# Binding the helix and strand edge of phosphatase NudJ

The surface covered on NudJ, a phosphatase from Pseudomonadota, consists of one face of a helix, the strand beside it and a loop bearing a tryptophan. It mixes hydrophobic side chains with charged groups and exposed backbone.

Target sequence: MSERWKPNVTVAALIDKVVDGEQRFLLVEEHTVDGLRLNNPAGHLNPGETLLQGVSREVLEETGCVFVPTQLVGVYLSRVYRQASGEDITYLRFAFAGTASSPQPGWVLDDGVVRTLWMTPAEIRASVHRHRNPLLLRGIEDHLAGKRYPLDMLTVDPSVFAPQIKA

Starting binder, 71 residues: MSEREEEDANRARFLELAAEARKAAEAFGFPTTGGMSPAEFYRVIFRVILRRRLKREGVPLTDEIKAILRR

All structures here are models, and each verdict on binding is a prediction drawn from the modelled interface, with nothing measured. Each variant is compared with the parent, the best design up to that point. Swapped residues always belong to the binder, and the residues they touch to the target.

## The second helix and the loop before it

The first variant combines Phe41 to Ile, Arg43 to Tyr, Val44 to Phe and Arg47 to Glu. Phe41 rests on the target's Val66 and Val68, and Val44 on Gln53, Ser56 and Arg57; the arginines contribute little contact. The set is predicted to be severely damaging. Phe44 reaches Leu60 and Val66, Ile41 only grazes Val66, and the binder shifts, breaking the backbone hydrogen bond from its Gly35 to the target's Pro69. The bulky ring at 44 may force that shift.

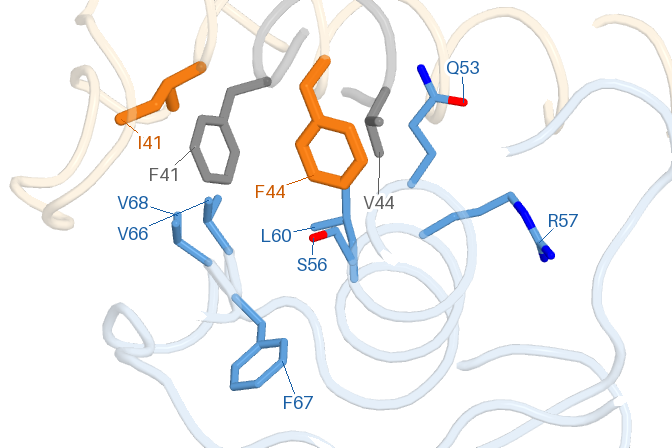
Val44 to Phe and Phe41 to Ile near the target's Ser56, Leu60 and Val66, with old side chains gray, new ones orange and target residues blue. Dashes in these pictures mark polar contacts in a single prediction; the description keeps to bonds found in a majority of the models.

Next come Gly29 to Glu, Thr33 to Gly, Asp63 to Pro and Arg71 to Gln. Only Thr33 touches the target, brushing Val68. This variant is more likely to bind, by the model, and becomes the parent. The new residues add no steady contact, but the binder's Met36 gains Ser56 and Pro69, and its Phe41 gains Phe67. The loop may settle better, though no single swap can be credited.

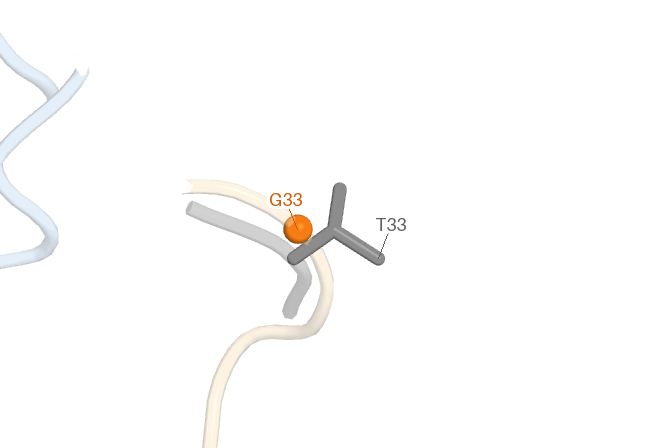
Thr33 to Gly, with no target residue near enough to draw.

Pro31 to His, Gly33 to Asp, Glu40 to Leu and Val48 to Ile are tried together. Pro31 lies on Val66 and Val68, Gly33 skims Val68, Glu40 hydrogen bonds to Gln53, and Val48 sits among Arg57, Leu60, Glu61 and Trp107. Predicted binding is greatly impaired. The model finds no reliable placement, so crowding at 48 or loss of the loop's rigid proline can only be guessed at.

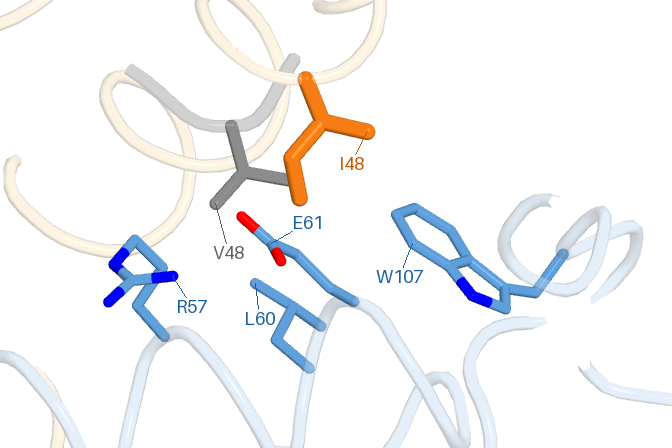
Val48 to Ile amid the target's Arg57, Leu60, Glu61 and Trp107.

Another variant makes Phe28 to Leu, Gly33 to Ala, Met36 to Phe and Arg52 to Leu. Phe28 contacts Val66 and Gln104, Gly33 is near Val68, and Met36 spans Leu52, Gln53, Ser56 and Pro69. Arg52 lies against Trp107 and hydrogen bonds to the backbone of Val108. By the model, binding becomes far less likely, and the pose is uncertain. Leucine cannot make that side-chain bond, and a rigid ring may fit poorly where methionine bends.

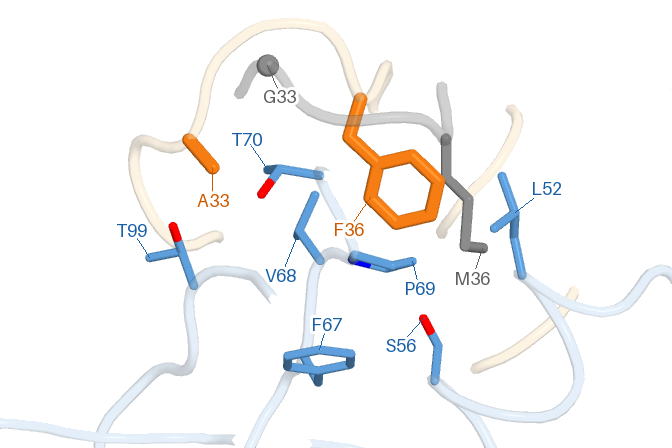
Met36 to Phe and Gly33 to Ala near the target's Leu52, Ser56, Val68 and Pro69.

Gly35 to Asn and Phe41 to Tyr alter the backbone partner of Pro69 and the ring on Val66, Phe67 and Val68. The pair is predicted to be tolerated, and the parent stays. Tyr41 hydrogen bonds to the backbone of Phe67, while Asn35 meets Leu151 and gives up the Pro69 bond. Gains and losses may cancel.

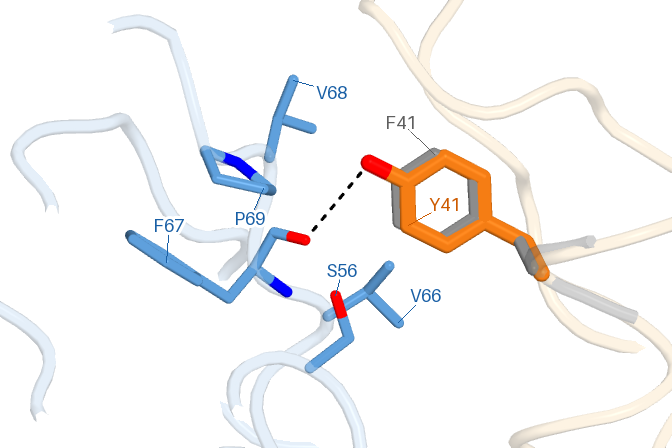
Phe41 to Tyr beside the target's Val66, Phe67 and Val68.

## The tryptophan loop and its surroundings

Arg52 to Tyr comes with Arg70 to Ala. Arg52 engages Trp107 and Val108, while Arg70 hydrogen bonds to the backbone of Gly48 and leans on Phe161. These swaps are predicted to impair binding sharply. Tyr52 only packs against Val108, and Ala70 holds no contact. Arginine can lay its long chain on a ring while donating to a backbone carbonyl, and losing such bonds probably matters.

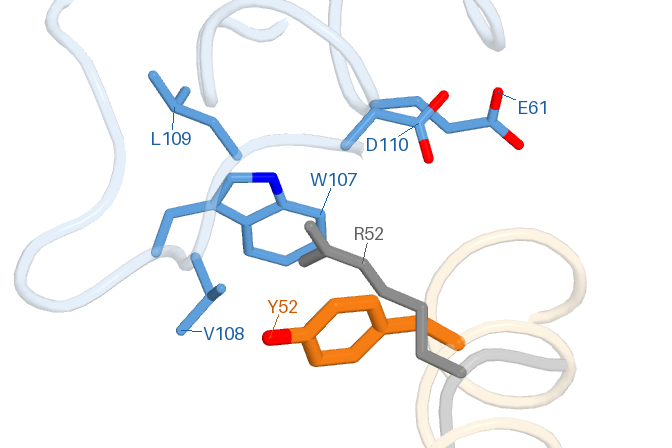
Arg52 to Tyr by the target's Glu61, Trp107 and Val108.

Both arginines change again in a variant of Pro31 to Ile, Arg52 to His, Lys55 to Val and Arg70 to His. Pro31 covers Val66 and Val68, and Lys55 forms a salt bridge with Asp111. The model rates it less likely to bind. His52 keeps the Trp107 contact and Val108 bond, and Ile31 touches Val68 and Thr99, but Val55 and His70 lose hold of the target. Those missing polar links may explain the decline.

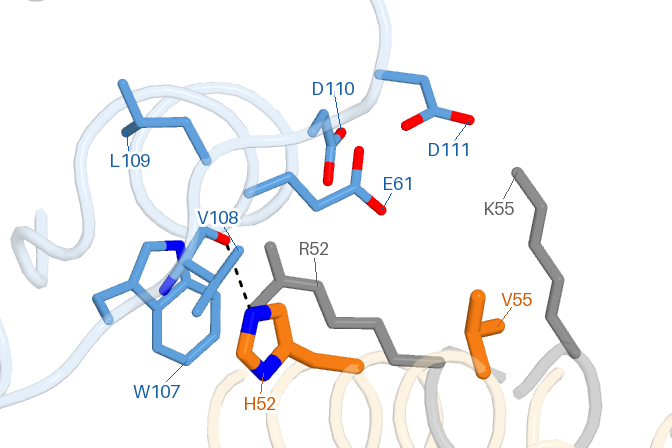
Arg52 to His and Lys55 to Val near the target's Trp107, Val108 and Asp111.

Phe28 to Tyr, Val44 to Pro, Lys55 to Glu and Arg70 to His replace residues resting, respectively, on Val66 and Gln104, the target's helix, Asp111, and Gly48 and Phe161. Heavy damage to binding is predicted. Tyr28 adds a hydrogen bond to Gln104 and Pro44 keeps valine's contacts, but the salt bridge goes and His70 scarcely reaches the target. Proline probably strains the binder's helix, and Glu55 may repel Asp111.

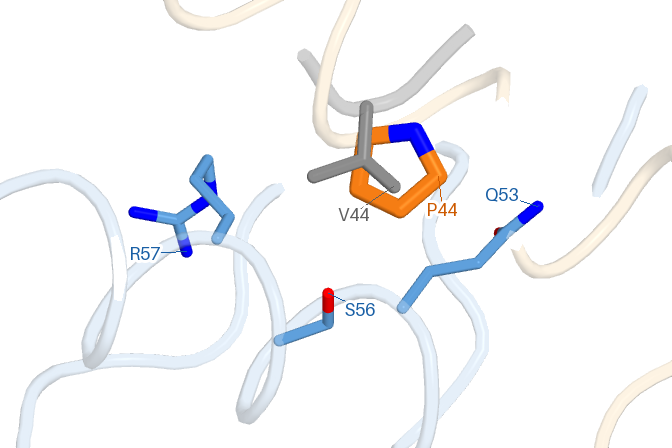
Val44 to Pro against the target's Gln53, Ser56 and Arg57.

Phe28 to Tyr recurs with Pro31 to Glu, Val44 to Thr and Arg52 to Trp. The old residues cover Val66, Val68, the target's helix and Trp107. This variant is much less likely to bind, by the model, which cannot place it with confidence. Polar groups on hydrophobic surface, or an oversized ring at 52, are possible causes.

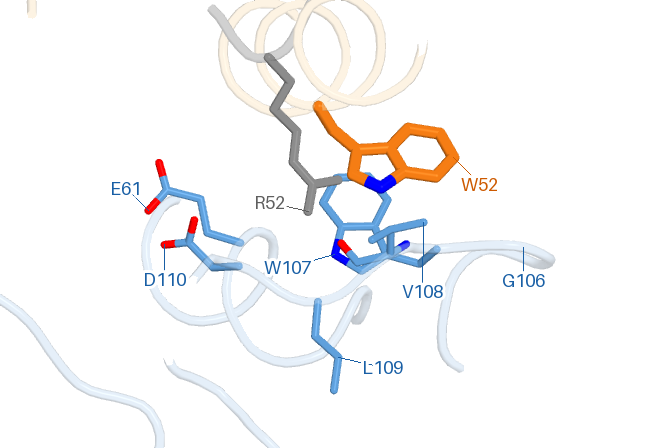
Arg52 to Trp beside the target's Glu61, Trp107 and Val108.

## Along the strand edge

Phe28 to Asn is paired with Gly34 to Arg. Phe28 sits on Val66 and Gln104, and Gly34 lightly touches Val68, Pro69 and Thr70. Predicted binding is essentially unchanged, so the parent stays. Asn28 hydrogen bonds to Gln104 and Arg34 lies on Val68, while the binder's Gly35 loses its bond to Pro69. The ring at 28 appears dispensable, at least in this pairing.

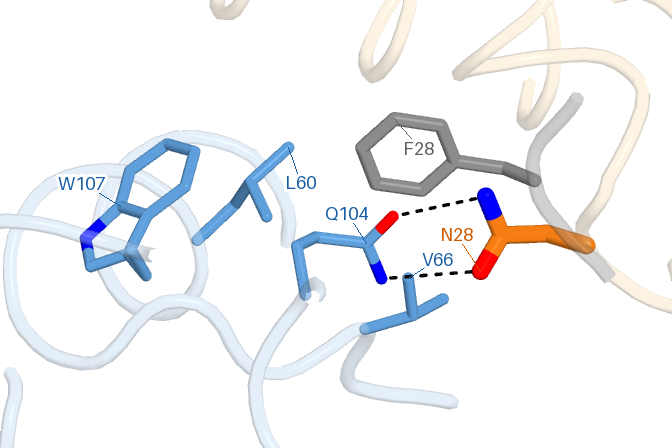
Phe28 to Asn near the target's Leu60, Val66, Gln104 and Trp107.

The next swaps are Gly33 to Leu, Gly35 to Met, Glu40 to Leu and Val44 to Gln. The glycines adjoin Val68 and Pro69, and the other two both meet Gln53. Together they are predicted to impair binding. Gln44 bonds to the backbone of Gln53, but the hydrogen bonds from positions 35 and 40 vanish, and the binder's Met36 leaves Leu52, Ser56 and Pro69. Added bulk may unseat the loop.

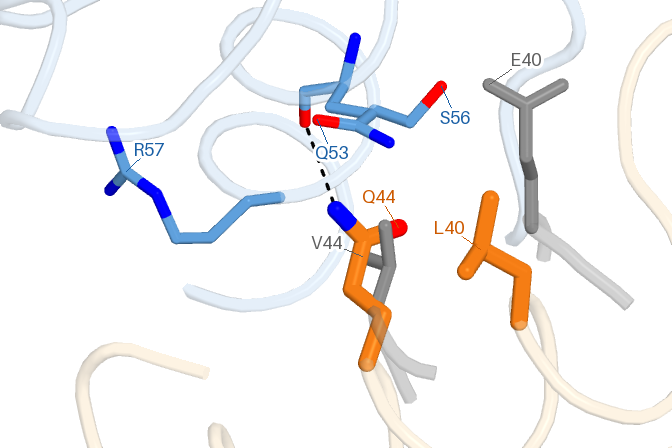
Val44 to Gln and Glu40 to Leu facing the target's Gln53, Ser56 and Arg57.

Gly34 to Pro and Ala39 to Gln change a residue skimming Val68 through Thr70 and one with no steady contact. The pair is predicted to be advantageous and forms the new parent. Pro34 packs against Thr70 and Leu151, and the binder's Ile49 reaches Trp107, although its Gly35 loses the Pro69 bond. Proline plausibly stiffens the loop while adding hydrophobic surface; Gln39 touches nothing but could help the helix.

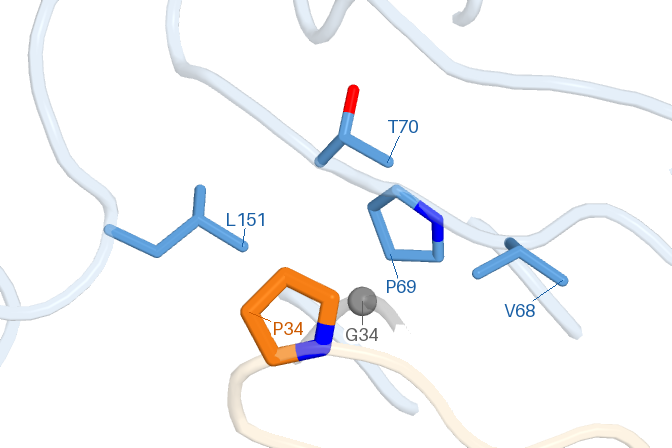
Gly34 to Pro near the target's Val68, Pro69, Thr70 and Leu151.

On this parent come Phe28 to Tyr, Pro34 to Ala, Phe41 to Leu and Val48 to Ala. Both rings touch Val66, Pro34 holds Thr70 and Leu151, and Val48 meets Leu60, Glu61 and Trp107. The model finds binding less likely. Tyr28 adds Trp107 and Leu41 keeps its neighbours, but Ala34 loses contact and Ala48 retains only Leu60. The two alanines probably leave too little packing.

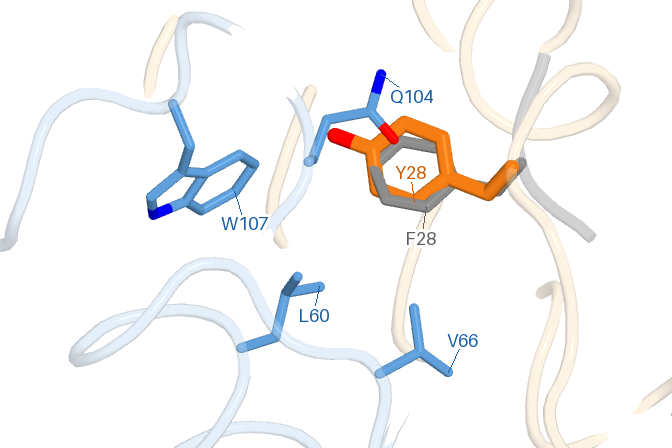
Phe28 to Tyr among the target's Leu60, Val66, Gln104 and Trp107.

Met36 to Glu and Lys55 to Ile replace the side chain spanning Leu52, Gln53, Ser56 and Pro69 and the partner of Asp111. The combination is predicted to be damaging. Glu36 merely brushes Val68, the salt bridge disappears, and the binder's Pro34 lifts off Thr70 and Leu151. A carboxylate likely suits this partly hydrophobic groove poorly.

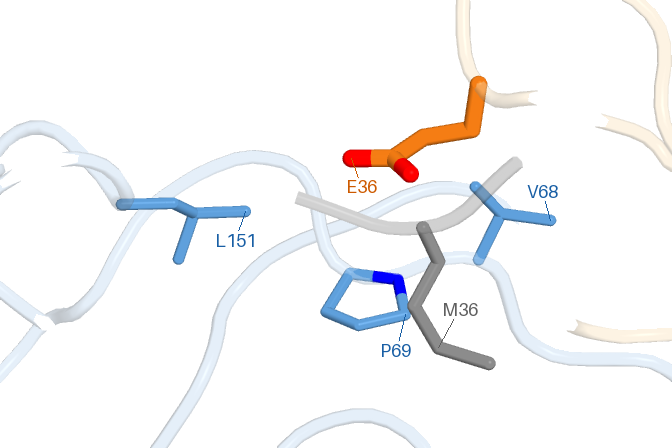
Met36 to Glu, with the old binder overlaid on the new pose, near the target's Val68, Pro69 and Leu151.

## The binder's helices, centre and rim

Arg43 to Asn and Glu64 to Asp involve residues without steady target contacts. The model predicts a neutral result, and the parent stands. Neither new side chain reaches the target, which probably explains the indifference.

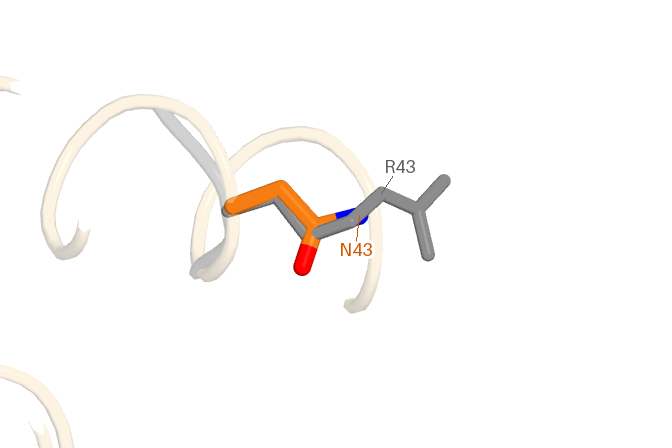
Arg43 to Asn, with no target residue within drawing range.

Ala27 to Gly, Phe41 to Ala, Ile45 to Val and Ala67 to Leu come together. Phe41 covers Val66 and Val68, Ile45 touches Leu60, and the alanines make no lasting contact. This set is predicted to improve binding and is carried forward. Ala41 just grazes Val66, Val45 keeps Leu60, and Leu67 finds Pro163. The binder's Phe28 gains Leu60 and Trp107 and its Glu29 gains Ser101, while its Glu40 loses the Gln53 bond. Smaller central side chains may let the loop settle closer, though no swap is isolated.

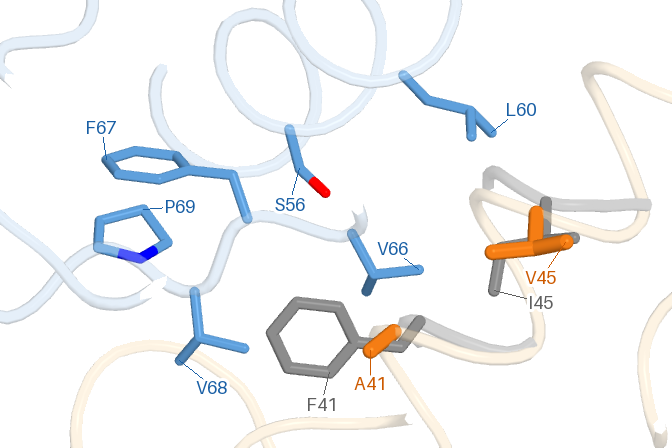
Phe41 to Ala and Ile45 to Val over the target's Leu60, Val66 and Val68.

Glu64 to Asp and Ile68 to Leu alter third-helix residues that lack steady contacts. Both together are predicted to be tolerated, without gain. These conservative replacements also stay clear of the target.

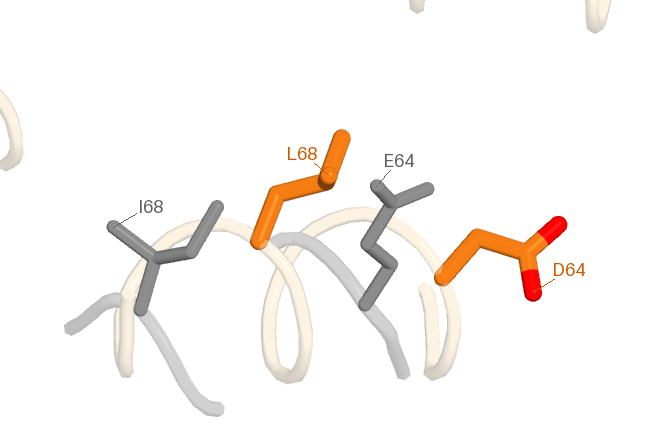
Glu64 to Asp and Ile68 to Leu, with no target residue close enough to show.

## What the predictions favor

The best design is the parent containing Ala41, which is far more likely to bind than the start, by the model, and has a confidently predicted interface. It carries Gly27, Glu29, Gly33, Pro34, Gln39, Ala41, Val45, Pro63, Leu67 and Gln71 as its changes.

Best sequence: MSEREEEDANRARFLELAAEARKAAEGFEFPTGPGMSPQEAYRVVFRVILRRRLKREGVPLTPEIKLILRQ

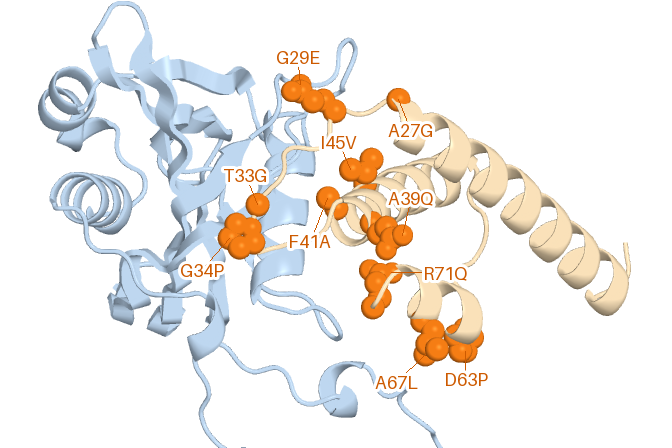
The whole final complex, with the target pale blue, the binder pale orange and side chains that differ from the start as orange spheres.

Since swaps came in groups, preferences at single positions are inferences. The predictions favor compact hydrophobic side chains at binder positions 44, 45 and 48, against the target's helix from Ser56 to Glu61. Position 41 can be as small as alanine, at least alongside Val45. Binder Phe28 bridges the target's Leu60, Val66 and Trp107, although asparagine is tolerated there in an earlier parent.

Along the target's strand, the model favors binder prolines at 31 and 34 and a flexible, uncharged Met36 reaching the target's Leu52 and Ser56. At the tryptophan loop it favors binder Arg52, which packs on Trp107 and bonds to the backbone of Glu61 and Val108. Binder Lys55 and Arg70 are worth keeping, since every variant replacing either is predicted to bind less well, though their earlier polar links are absent from the best model.

The predictions argue against a ring or proline at binder position 44, acidic residues at 31, 36 or 55, and large aromatics at 52. New contacts alone are a poor guide, because several variants add them and still lose predicted binding.